# Substitutions in a minibinder against a peptidyl-prolyl cis-trans isomerase

The target was a peptidyl-prolyl cis-trans isomerase from Actinomycetota.

Target sequence: MSLPTITRDANGAPSVDFTGAVKPDALVVEVLETGDGPEVQEGQSITVHYAGWLWDGAKFDASWDRGEPISFGLARGSLIEGWVDGLAGVPVGSKVLLSVPPEKGHGQRSMGPIPGGSTLVFAIDILAAQ

Starting binder sequence: GISEKVIKLAEELEKNPEKNQEILTKIFKLLKEKFKDNPELFNRAKKATTLQNAYFYIYPLSDEELKEKIKEFKEFIEELLKMQ

Co-folded model of the target and the binder:
């Protein structure tokens, strides 16, 4: 039993199916497709498309909904810890599925539609690193 | 008009940050219509709304920092609306 299943539409936008999935207690990183680029390193700026869901299947954001990738500095204090820990060492061009436990996300704090204590699922396509 | 609706929604976002996703979805749809014939302004609107959502979900920002980002977002959108 593992993470939810990802399928993609013609534009590469992911949909998630939680059937049979079991919510992990810890950060889980699954590389769905390994890219050909250099490994992402902490301290780099990464450019991604991402989508995020609660474990009940509710989507809270997706860069695909606007057709606009976004860049982040991959550094402690700049992003939630699950992204830093989960993406460092992953080759550019990879497609990644993360399960981020609350202690590596937002903890017990509610964030808009995200209740406190939530485990978050992210699908992340790493497009570039600089 | 569309500009007035967007400005009201941005004011609502400032007062109700917990509704960030709901309000930004409405703002984005209106900005898409407003700037349908101006790709440069639409591209700036896309980047701004994408970044504002990221501040809520991907960045570890405090409540005070989030309020400041919402204020900056509102000011930026108001400037974009003046350019058309």
């Amino acid at each position: 039993m593992s993470l939810p299943t990802i399928t993609r539409d013609a534009n590469g936008a992911p949909s998630v199916d939680f059937t049979g999935a079991v919510k992990p207690d810890a950060l889980v990183v699954e590389v769905l497709e390994t890219g050909d680029g250099p490994e992402v390193q902490e301290g780099q700026s990464i450019t991604v498309h991402y989508a995020g869901w609660l474990w009940d299947g509710a989507k809270f954001d997706a860069s695909w909904d606007r057709g606009e990738p976004i860049s982040f500095g991959l550094a402690r204090g700049s992003l939630i810890e699950g992204w830093v820990d989960g993406l460092a060492g992953v080759p550019v061009g990879s497609k990644v599925l993360l399960s981020v436990p609350p202690e590596k996300g937002h903890g017990q704090r509610s964030m808009g539609p995200i209740p406190g204590g939530s485990t978050l699922v992210f699908a992340i396509d790493i497009l570039a690193a600089q | 008009g569309i500009s007035e609706k967007v400005i009201k929604l941005a004011e609502e976002l400032e007062k109700n940050p917990e509704k960030n996703q709901e309000i930004l979805t409405k703002i984005f749809k209106l900005l898409k219509e407003k700037f349908k014939d101006n790709p440069e302004l639409f591209n700036r609107a896309k980047k701004a709304t994408t970044l504002q959502n990221a501040y809520f979900y991907i960045y570890p920002l405090s409540d005070e920092e989030l309020k400041e980002k919402i204020k900056e977002f509102k000011e930026f959108i108001e400037e974009l609306l003046k350019m058309q």

All structures and binding effects described here were predicted by computation rather than measured.

## Phe28 to Tyr

Binder Phe28, in helix 2, rested against target Arg66. The Tyr variant was predicted to be an improved binder and became the working design. Tyr28 kept that contact, while binder Asn53 lost its hydrogen bond to target Asp61. A more polar ring may suit a charged neighbour, but the contacts did not explain the gain.

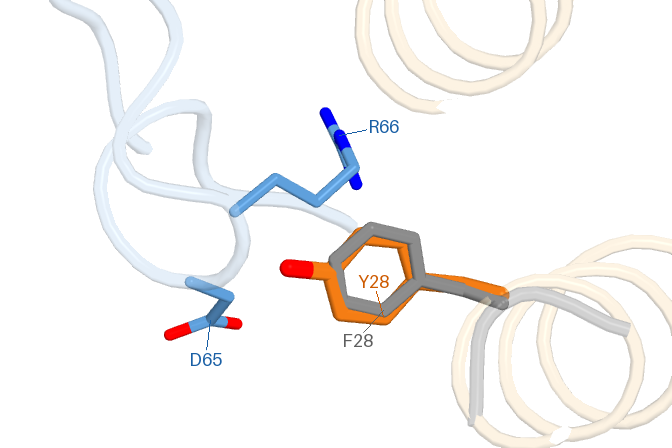
Phe28 to Tyr near target Asp65 and Arg66, with the old side chain gray, the new one orange and target residues blue. Dashes in these pictures mark polar contacts in a single prediction; the description keeps to bonds found in a majority of the models.

## Tyr59 to Phe

Binder Tyr59, in the loop after helix 3, contacted target Phe72. In the Phe variant, modelled binding was far weaker than in the working design, and the substitution was dropped. Phe59 touched target Phe72 and Leu79, so lost packing did not account for the cost of removing the hydroxyl.

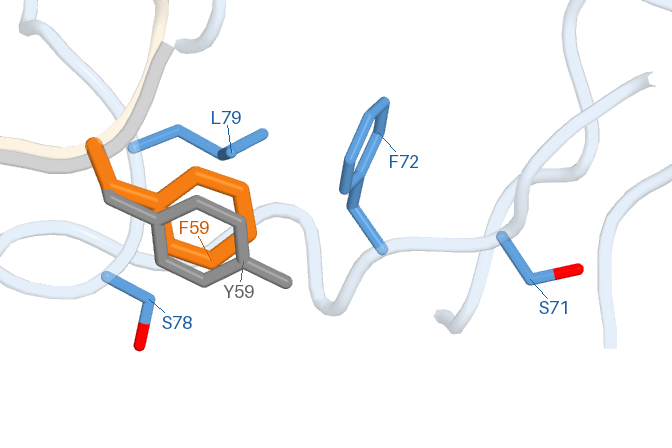
Tyr59 to Phe near target Phe72, Ser78 and Leu79.

## Gln21 to Arg

Binder Gln21, in helix 2, hydrogen-bonded to the backbone of target Lys59 and touched target Phe60 and Pro113. Arg here was expected to lower affinity sharply and was not kept. It preserved the hydrogen bond but lost Pro113 and brought a positive charge close to target Lys59, a possible source of repulsion.

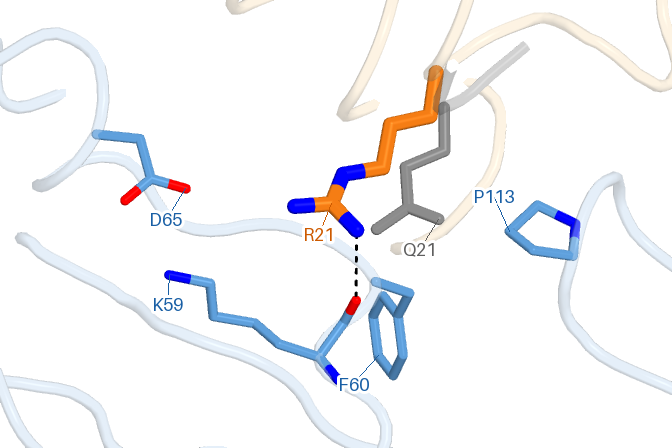
Gln21 to Arg near target Lys59, Phe60, Asp65 and Pro113.

## Asn20 to His, Gln21 to Asp, Phe56 to Tyr and Ile58 to Val

Binder Ile58, ending helix 3, sat among target Tyr50, Phe72, Trp83 and Phe122. Binder Gln21 bonded to the target backbone, whereas Asn20 and Phe56 only grazed the surface. The combined variant was predicted to be severely compromised and was discarded. Val58 did not reach target Phe122, and Asp21 lost the hydrogen bond. Either loss could have contributed, despite new packing of Tyr56 against target Gly112.

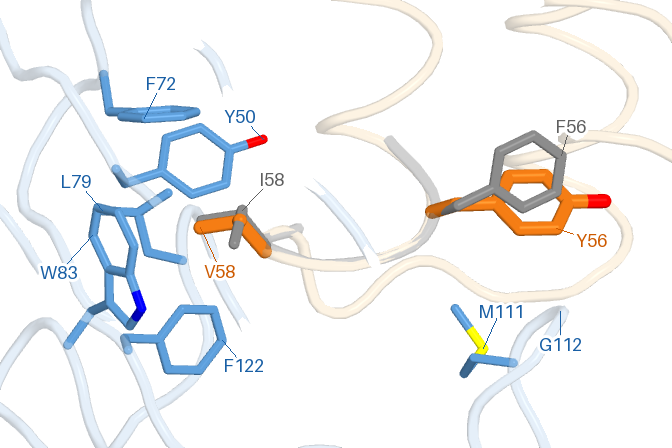
Ile58 to Val and Phe56 to Tyr, with target Tyr50, Phe72, Trp83, Gly112 and Phe122.

## Gln21 to Arg, Asn43 to Lys, Asn53 to Ser and Tyr57 to Thr

Binder Gln21 was replaced along with three helix 3 residues. Asn43 brushed target Glu68, Asn53 touched target Asp61, and Tyr57 lay against target Phe60, Asp61, Pro113 and Ile114. Computed binding was stronger in this variant, which became the working design.

Ser53 and Thr57 both hydrogen-bonded to target Asp61, suggesting that small hydroxyl side chains suit this carboxylate. Arg21 remained near target Lys59 but now formed a salt bridge with target Asp65, which may have offset the repulsion. No single substitution could be credited.

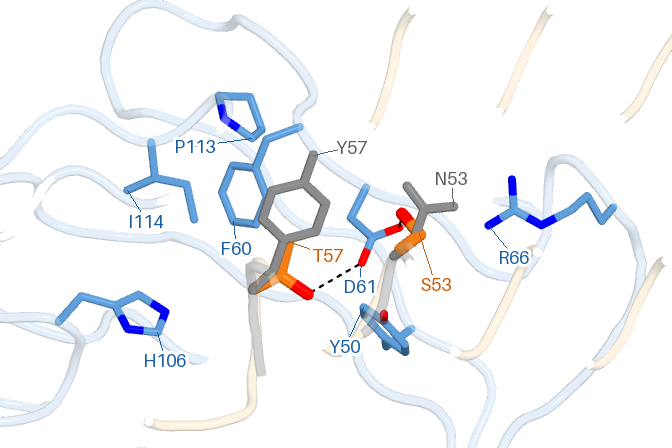
Tyr57 to Thr and Asn53 to Ser, with target Phe60, Asp61, His106 and Ile114.

## Ser53 to Thr and Phe56 to Tyr

Binder Ser53 hydrogen-bonded to target Asp61, and Phe56 now rested on target Gly112. Enlarging both was expected to lower affinity greatly, and neither substitution was kept. Tyr56 still met Gly112, but Thr53 lost the hydrogen bond, while binder Thr57 and Ile58 lost target Ile114 and Tyr50, respectively. The added bulk may have unsettled helix 3.

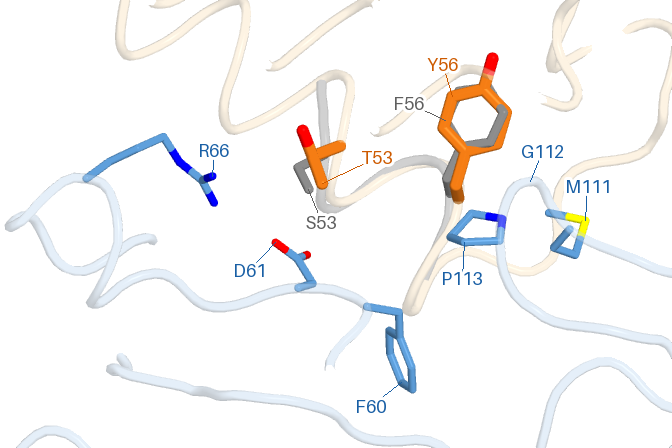
Phe56 to Tyr and Ser53 to Thr, with target Asp61, Arg66 and Gly112.

## Thr25 to Glu and Pro60 to Lys

Binder Thr25, in helix 2, had no lasting target contact, while loop residue Pro60 touched target Ser78 and Leu79. The double variant behaved as an improved binder in the predictions and became the working design. Lys60 formed a backbone hydrogen bond with the backbone of Ser78, plausibly because lysine has the amide hydrogen that proline lacks. Glu25 made no stable contact, though a contribution could not be excluded.

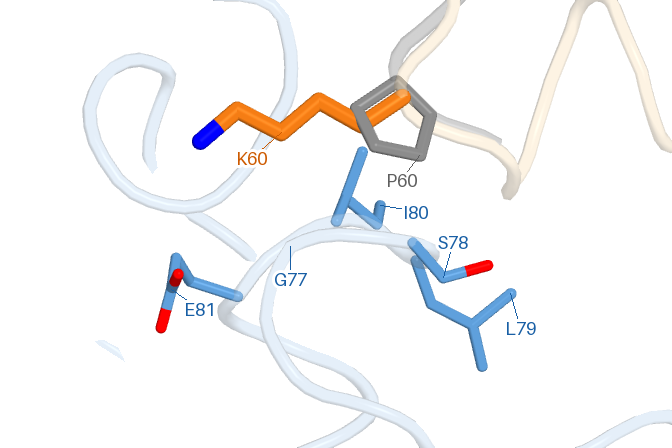
Pro60 to Lys near target Ser78, Leu79 and Ile80.

## Asp63 to Glu

Binder Asp63, in helix 4, formed a salt bridge with target Arg109. With Glu, modelled binding was about as strong as in the working design, which retained Asp. The longer side chain only skimmed Arg109, suggesting that the salt bridge added little.

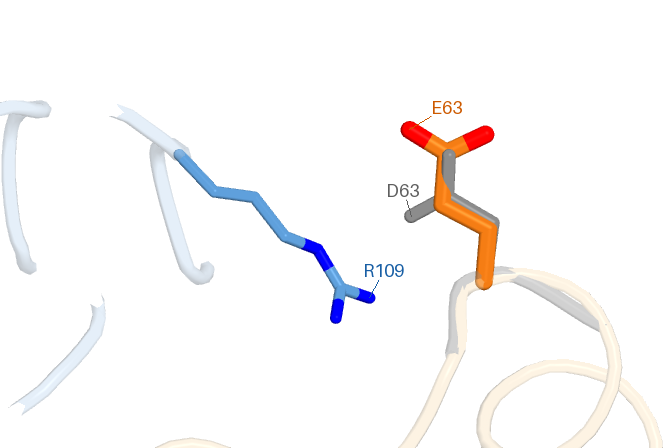
Asp63 to Glu near target Arg109.

## Arg21 to Met, Ser53 to Lys, Tyr59 to Phe and Ser62 to Asp

Binder Arg21, Ser53 and Tyr59 engaged target Asp65, Asp61 and Leu79, respectively, and loop residue Ser62 grazed target Arg109. Together, the substitutions were expected to leave affinity roughly intact, and they were not adopted. The salt bridge to Asp65 and the hydrogen bonds to Asp61 disappeared. A new salt bridge from binder Lys43 to target Glu68 and a hydrogen bond from binder Thr57 to target Tyr50 may have compensated.

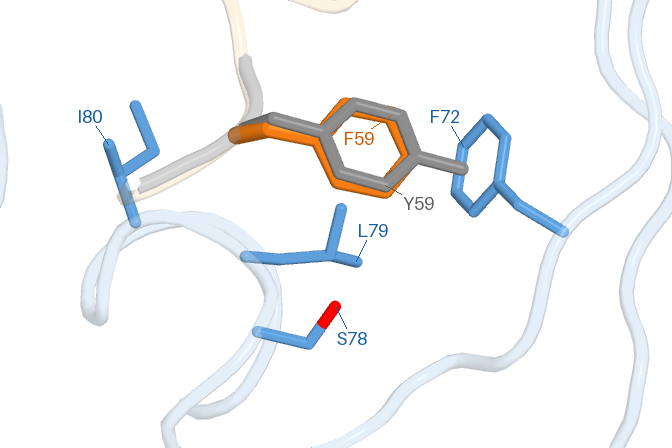
Tyr59 to Phe with target Phe72, Leu79 and Ile80.

## Phe56 to Met

The ring of binder Phe56 lay on target Gly112. The Met variant was predicted to be a compromised binder and was set aside. Met56 made only glancing contact, and binder Leu66 lost target Met111. A flat ring probably covered this glycine-containing loop better than a flexible chain.

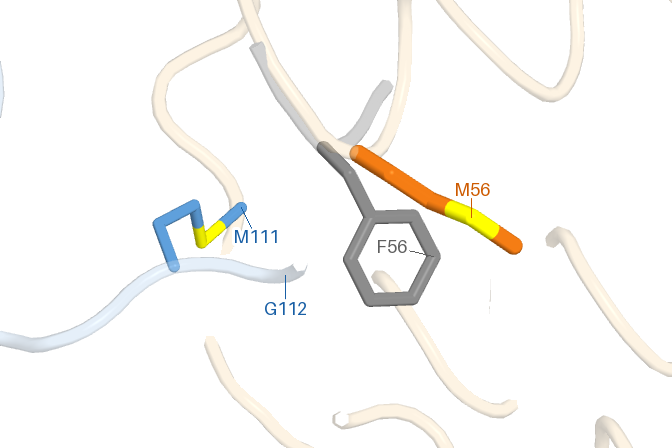
Phe56 to Met near target Met111 and Gly112.

## Thr49 to Leu

Binder Thr49, in helix 3, lightly touched target Arg66. In the Leu variant, computed binding about matched the working design, so Thr stayed. Leu49 packed against Arg66, but nonpolar contact with this charged residue apparently offered little.

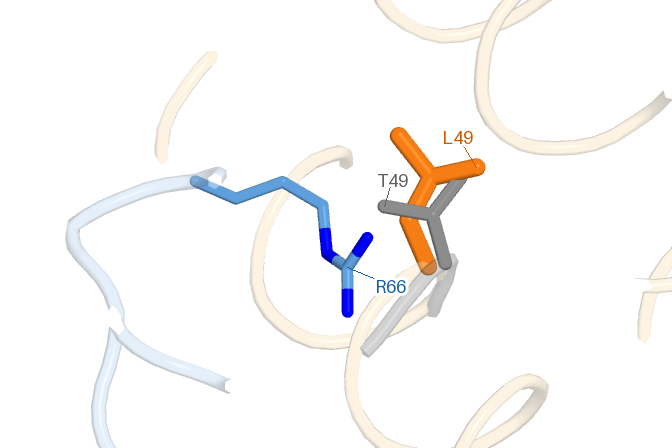
Thr49 to Leu near target Arg66.

## Ala54 to Gln

Binder Ala54, in helix 3, lay just within reach of target Tyr50, Asp61 and Ile70. Gln was expected to lower affinity substantially and was rejected. It contacted Ile70, while binder Thr50 and Leu51 lost their hold on that residue. The position seemed to have too little room for a long polar side chain.

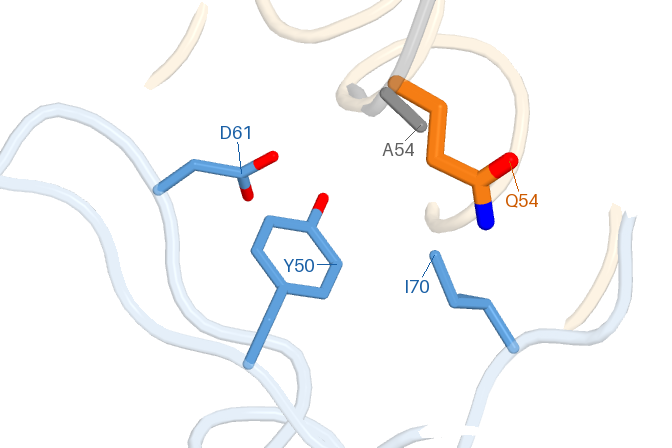
Ala54 to Gln near target Tyr50, Asp61 and Ile70.

## Thr50 to Ile and Asp63 to Pro

Binder Thr50, in helix 3, hydrogen-bonded to target Arg66 and touched target Ser63 and Ile70, while binder Asp63 paired with target Arg109. The variant was modelled as about equivalent to the working design and was not carried forward. Both polar interactions gave way to packing, and binder Glu25 and Thr49 took up polar contacts with Arg66. These exchanges may have balanced out.

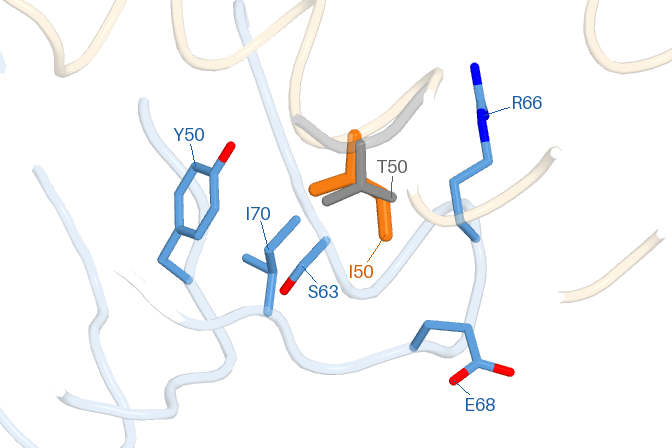
Thr50 to Ile near target Ser63, Arg66, Glu68 and Ile70.

## Phe56 to Asn and Tyr59 to Trp

Binder Phe56 contacted target Gly112, and Tyr59 contacted target Leu79. With both replaced, predicted binding was weaker, and the working design stood. Trp59 spread over target Phe72, Ser78 and Leu79, but Asn56 scarcely met the target, and binder Leu66 lost target Met111. The resemblance to the Met56 variant suggested the missing ring as a cause.

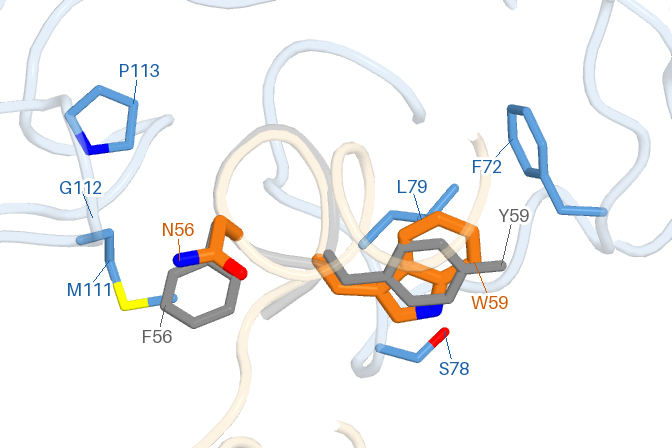
Tyr59 to Trp and Phe56 to Asn, with target Phe72, Leu79, Met111 and Gly112.

## Glu18 to Arg, Tyr59 to Phe, Ser62 to Pro and Asp63 to Leu

Binder loop residues Glu18 and Ser62 made marginal contacts, Tyr59 touched target Leu79, and Asp63 paired with target Arg109. The combination was expected to lower affinity and was dropped. Phe59 added contacts with target Phe72 and Ser78, while Leu63 gave up the salt bridge. That bridge had been dispensable in earlier variants, so the cause remained unclear.

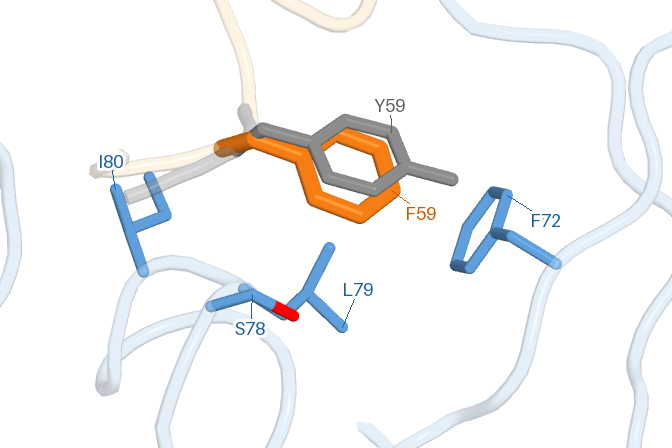
Tyr59 to Phe beside target Phe72, Ser78 and Leu79.

## Pro17 to Glu, Leu51 to Ser, Ile58 to Lys and Tyr59 to Phe

Binder Pro17 brushed target Gly112, Leu51 touched target Ile70, Ile58 occupied the aromatic pocket, and Tyr59 met target Leu79. The variant was predicted to be a far poorer binder and was discarded. It could not be placed reliably on the target, so no contacts were assigned. Putting charged Lys58 at a hydrophobic pocket was a likely cause, though it was not tested alone.

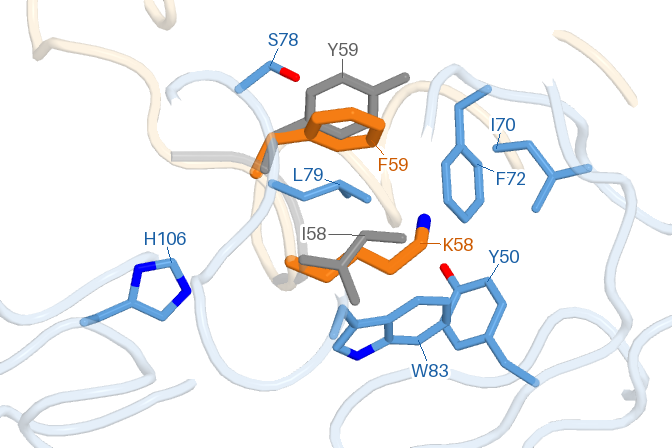
Ile58 to Lys and Tyr59 to Phe, with target Tyr50, Phe72, Leu79 and Trp83.

## Asn20 to Ser

Binder Asn20, in helix 2, had no persistent target contact. In the Ser variant, modelled binding was stronger, and it became the working design. Ser20 lightly touched target Gly112 and Pro113, and binder Thr57 gained contact with Pro113, although binder Leu66 lost target Met111. The smaller residue may have let this part of the target loop settle closer.

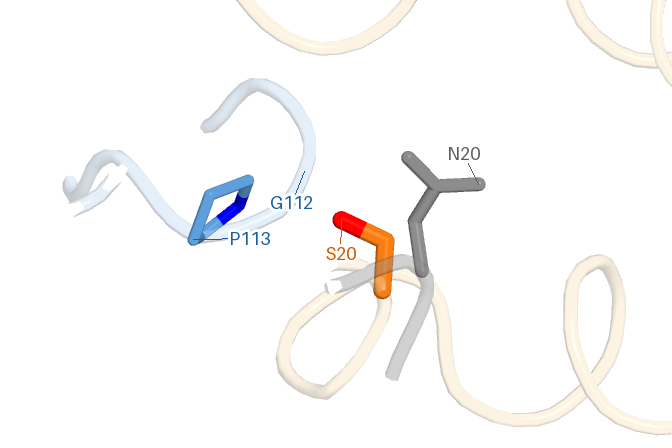
Asn20 to Ser near target Gly112 and Pro113.

## Pro17 to Arg, Tyr59 to Ser, Leu61 to Pro and Asp63 to Asn

Binder Pro17 grazed target Gly112 and Pro113, and Tyr59 lay on target Phe72 and Leu79. The binder's Leu61 backbone and Asp63 side chain both engaged target Arg109. The substitutions were expected to lower affinity and were not retained. Pro61 and Asn63 hydrogen-bonded to Arg109, but Arg17 placed a like charge beside it, and Ser59 lost Leu79. Repulsion and reduced packing may both have contributed.

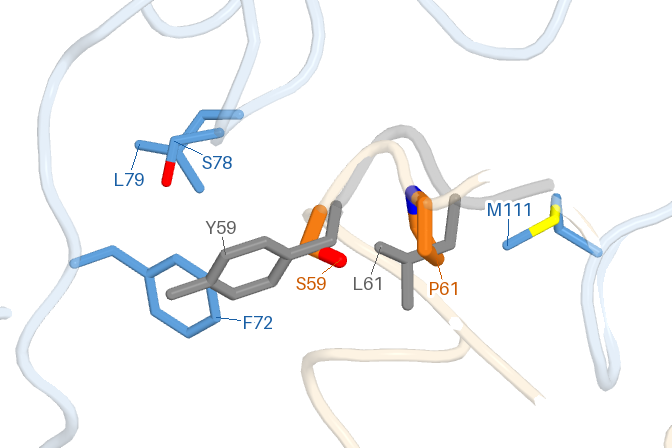
Tyr59 to Ser and Leu61 to Pro, with target Phe72, Leu79 and Met111.

## Glu25 to Gln

Binder Glu25 made no consistent contact with the target. The Gln variant was computed to be about equivalent to the working design, and Glu remained. Gln25 touched target Asp65 and hydrogen-bonded to its backbone, perhaps merely replacing an interaction with water.

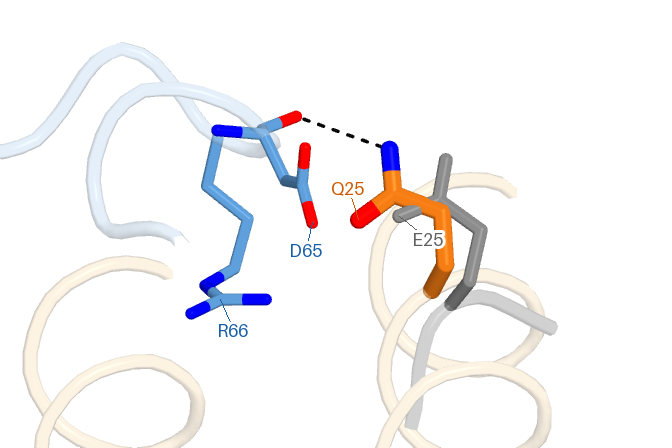
Glu25 to Gln near target Asp65 and Arg66.

## The final design and what the predictions favored

The best design was the Asn20 to Ser variant, which also carried Gln21 to Arg, Thr25 to Glu, Phe28 to Tyr, Asn43 to Lys, Asn53 to Ser, Tyr57 to Thr and Pro60 to Lys. It was predicted to bind far better than the starting design, with a confidently modelled interface.

Final binder sequence: GISEKVIKLAEELEKNPEKSREILEKIYKLLKEKFKDNPELFKRAKKATTLQSAYFTIYKLSDEELKEKIKEFKEFIEELLKMQ

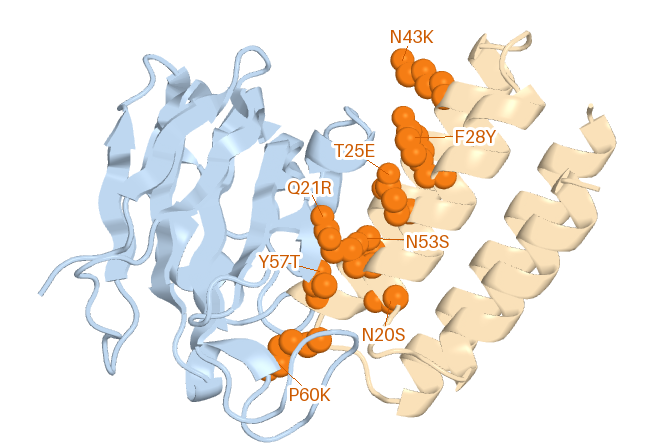
The final complex, with the target pale blue, the binder pale orange and side chains that differ from the start as orange spheres.

The predictions favored an interface carried by binder helix 3 and the following loop. At its centre, hydrophobic Ile58 filled the pocket of target Tyr50, Phe72, Trp83 and Phe122. Nearby, the favored binder had small hydroxyl residues at 53 and 57 facing target Asp61, compact Ala at 54, Leu51 against target Ile70, and Phe56 over target Gly112. Tyr was the safest choice at 59, where Phe was tolerated in only one combination. The backbone of binder residues 57, 58, 60 and 61 hydrogen-bonded to target His106, Ile80, Ser78 and Arg109, respectively, which argued against proline at 60.

In binder helix 2, the predictions favored Ser20 and Tyr28, and supported Arg21 only in a setting where it paired with target Asp65. Binder positions 25, 49, 50 and 63 tolerated some substitutions without predicted gain. The changes to avoid were a long side chain at 54 and loss of the ring at 56, along with, on the evidence of combined variants, a smaller or charged residue at 58 and an unpaired positive charge near target Arg109.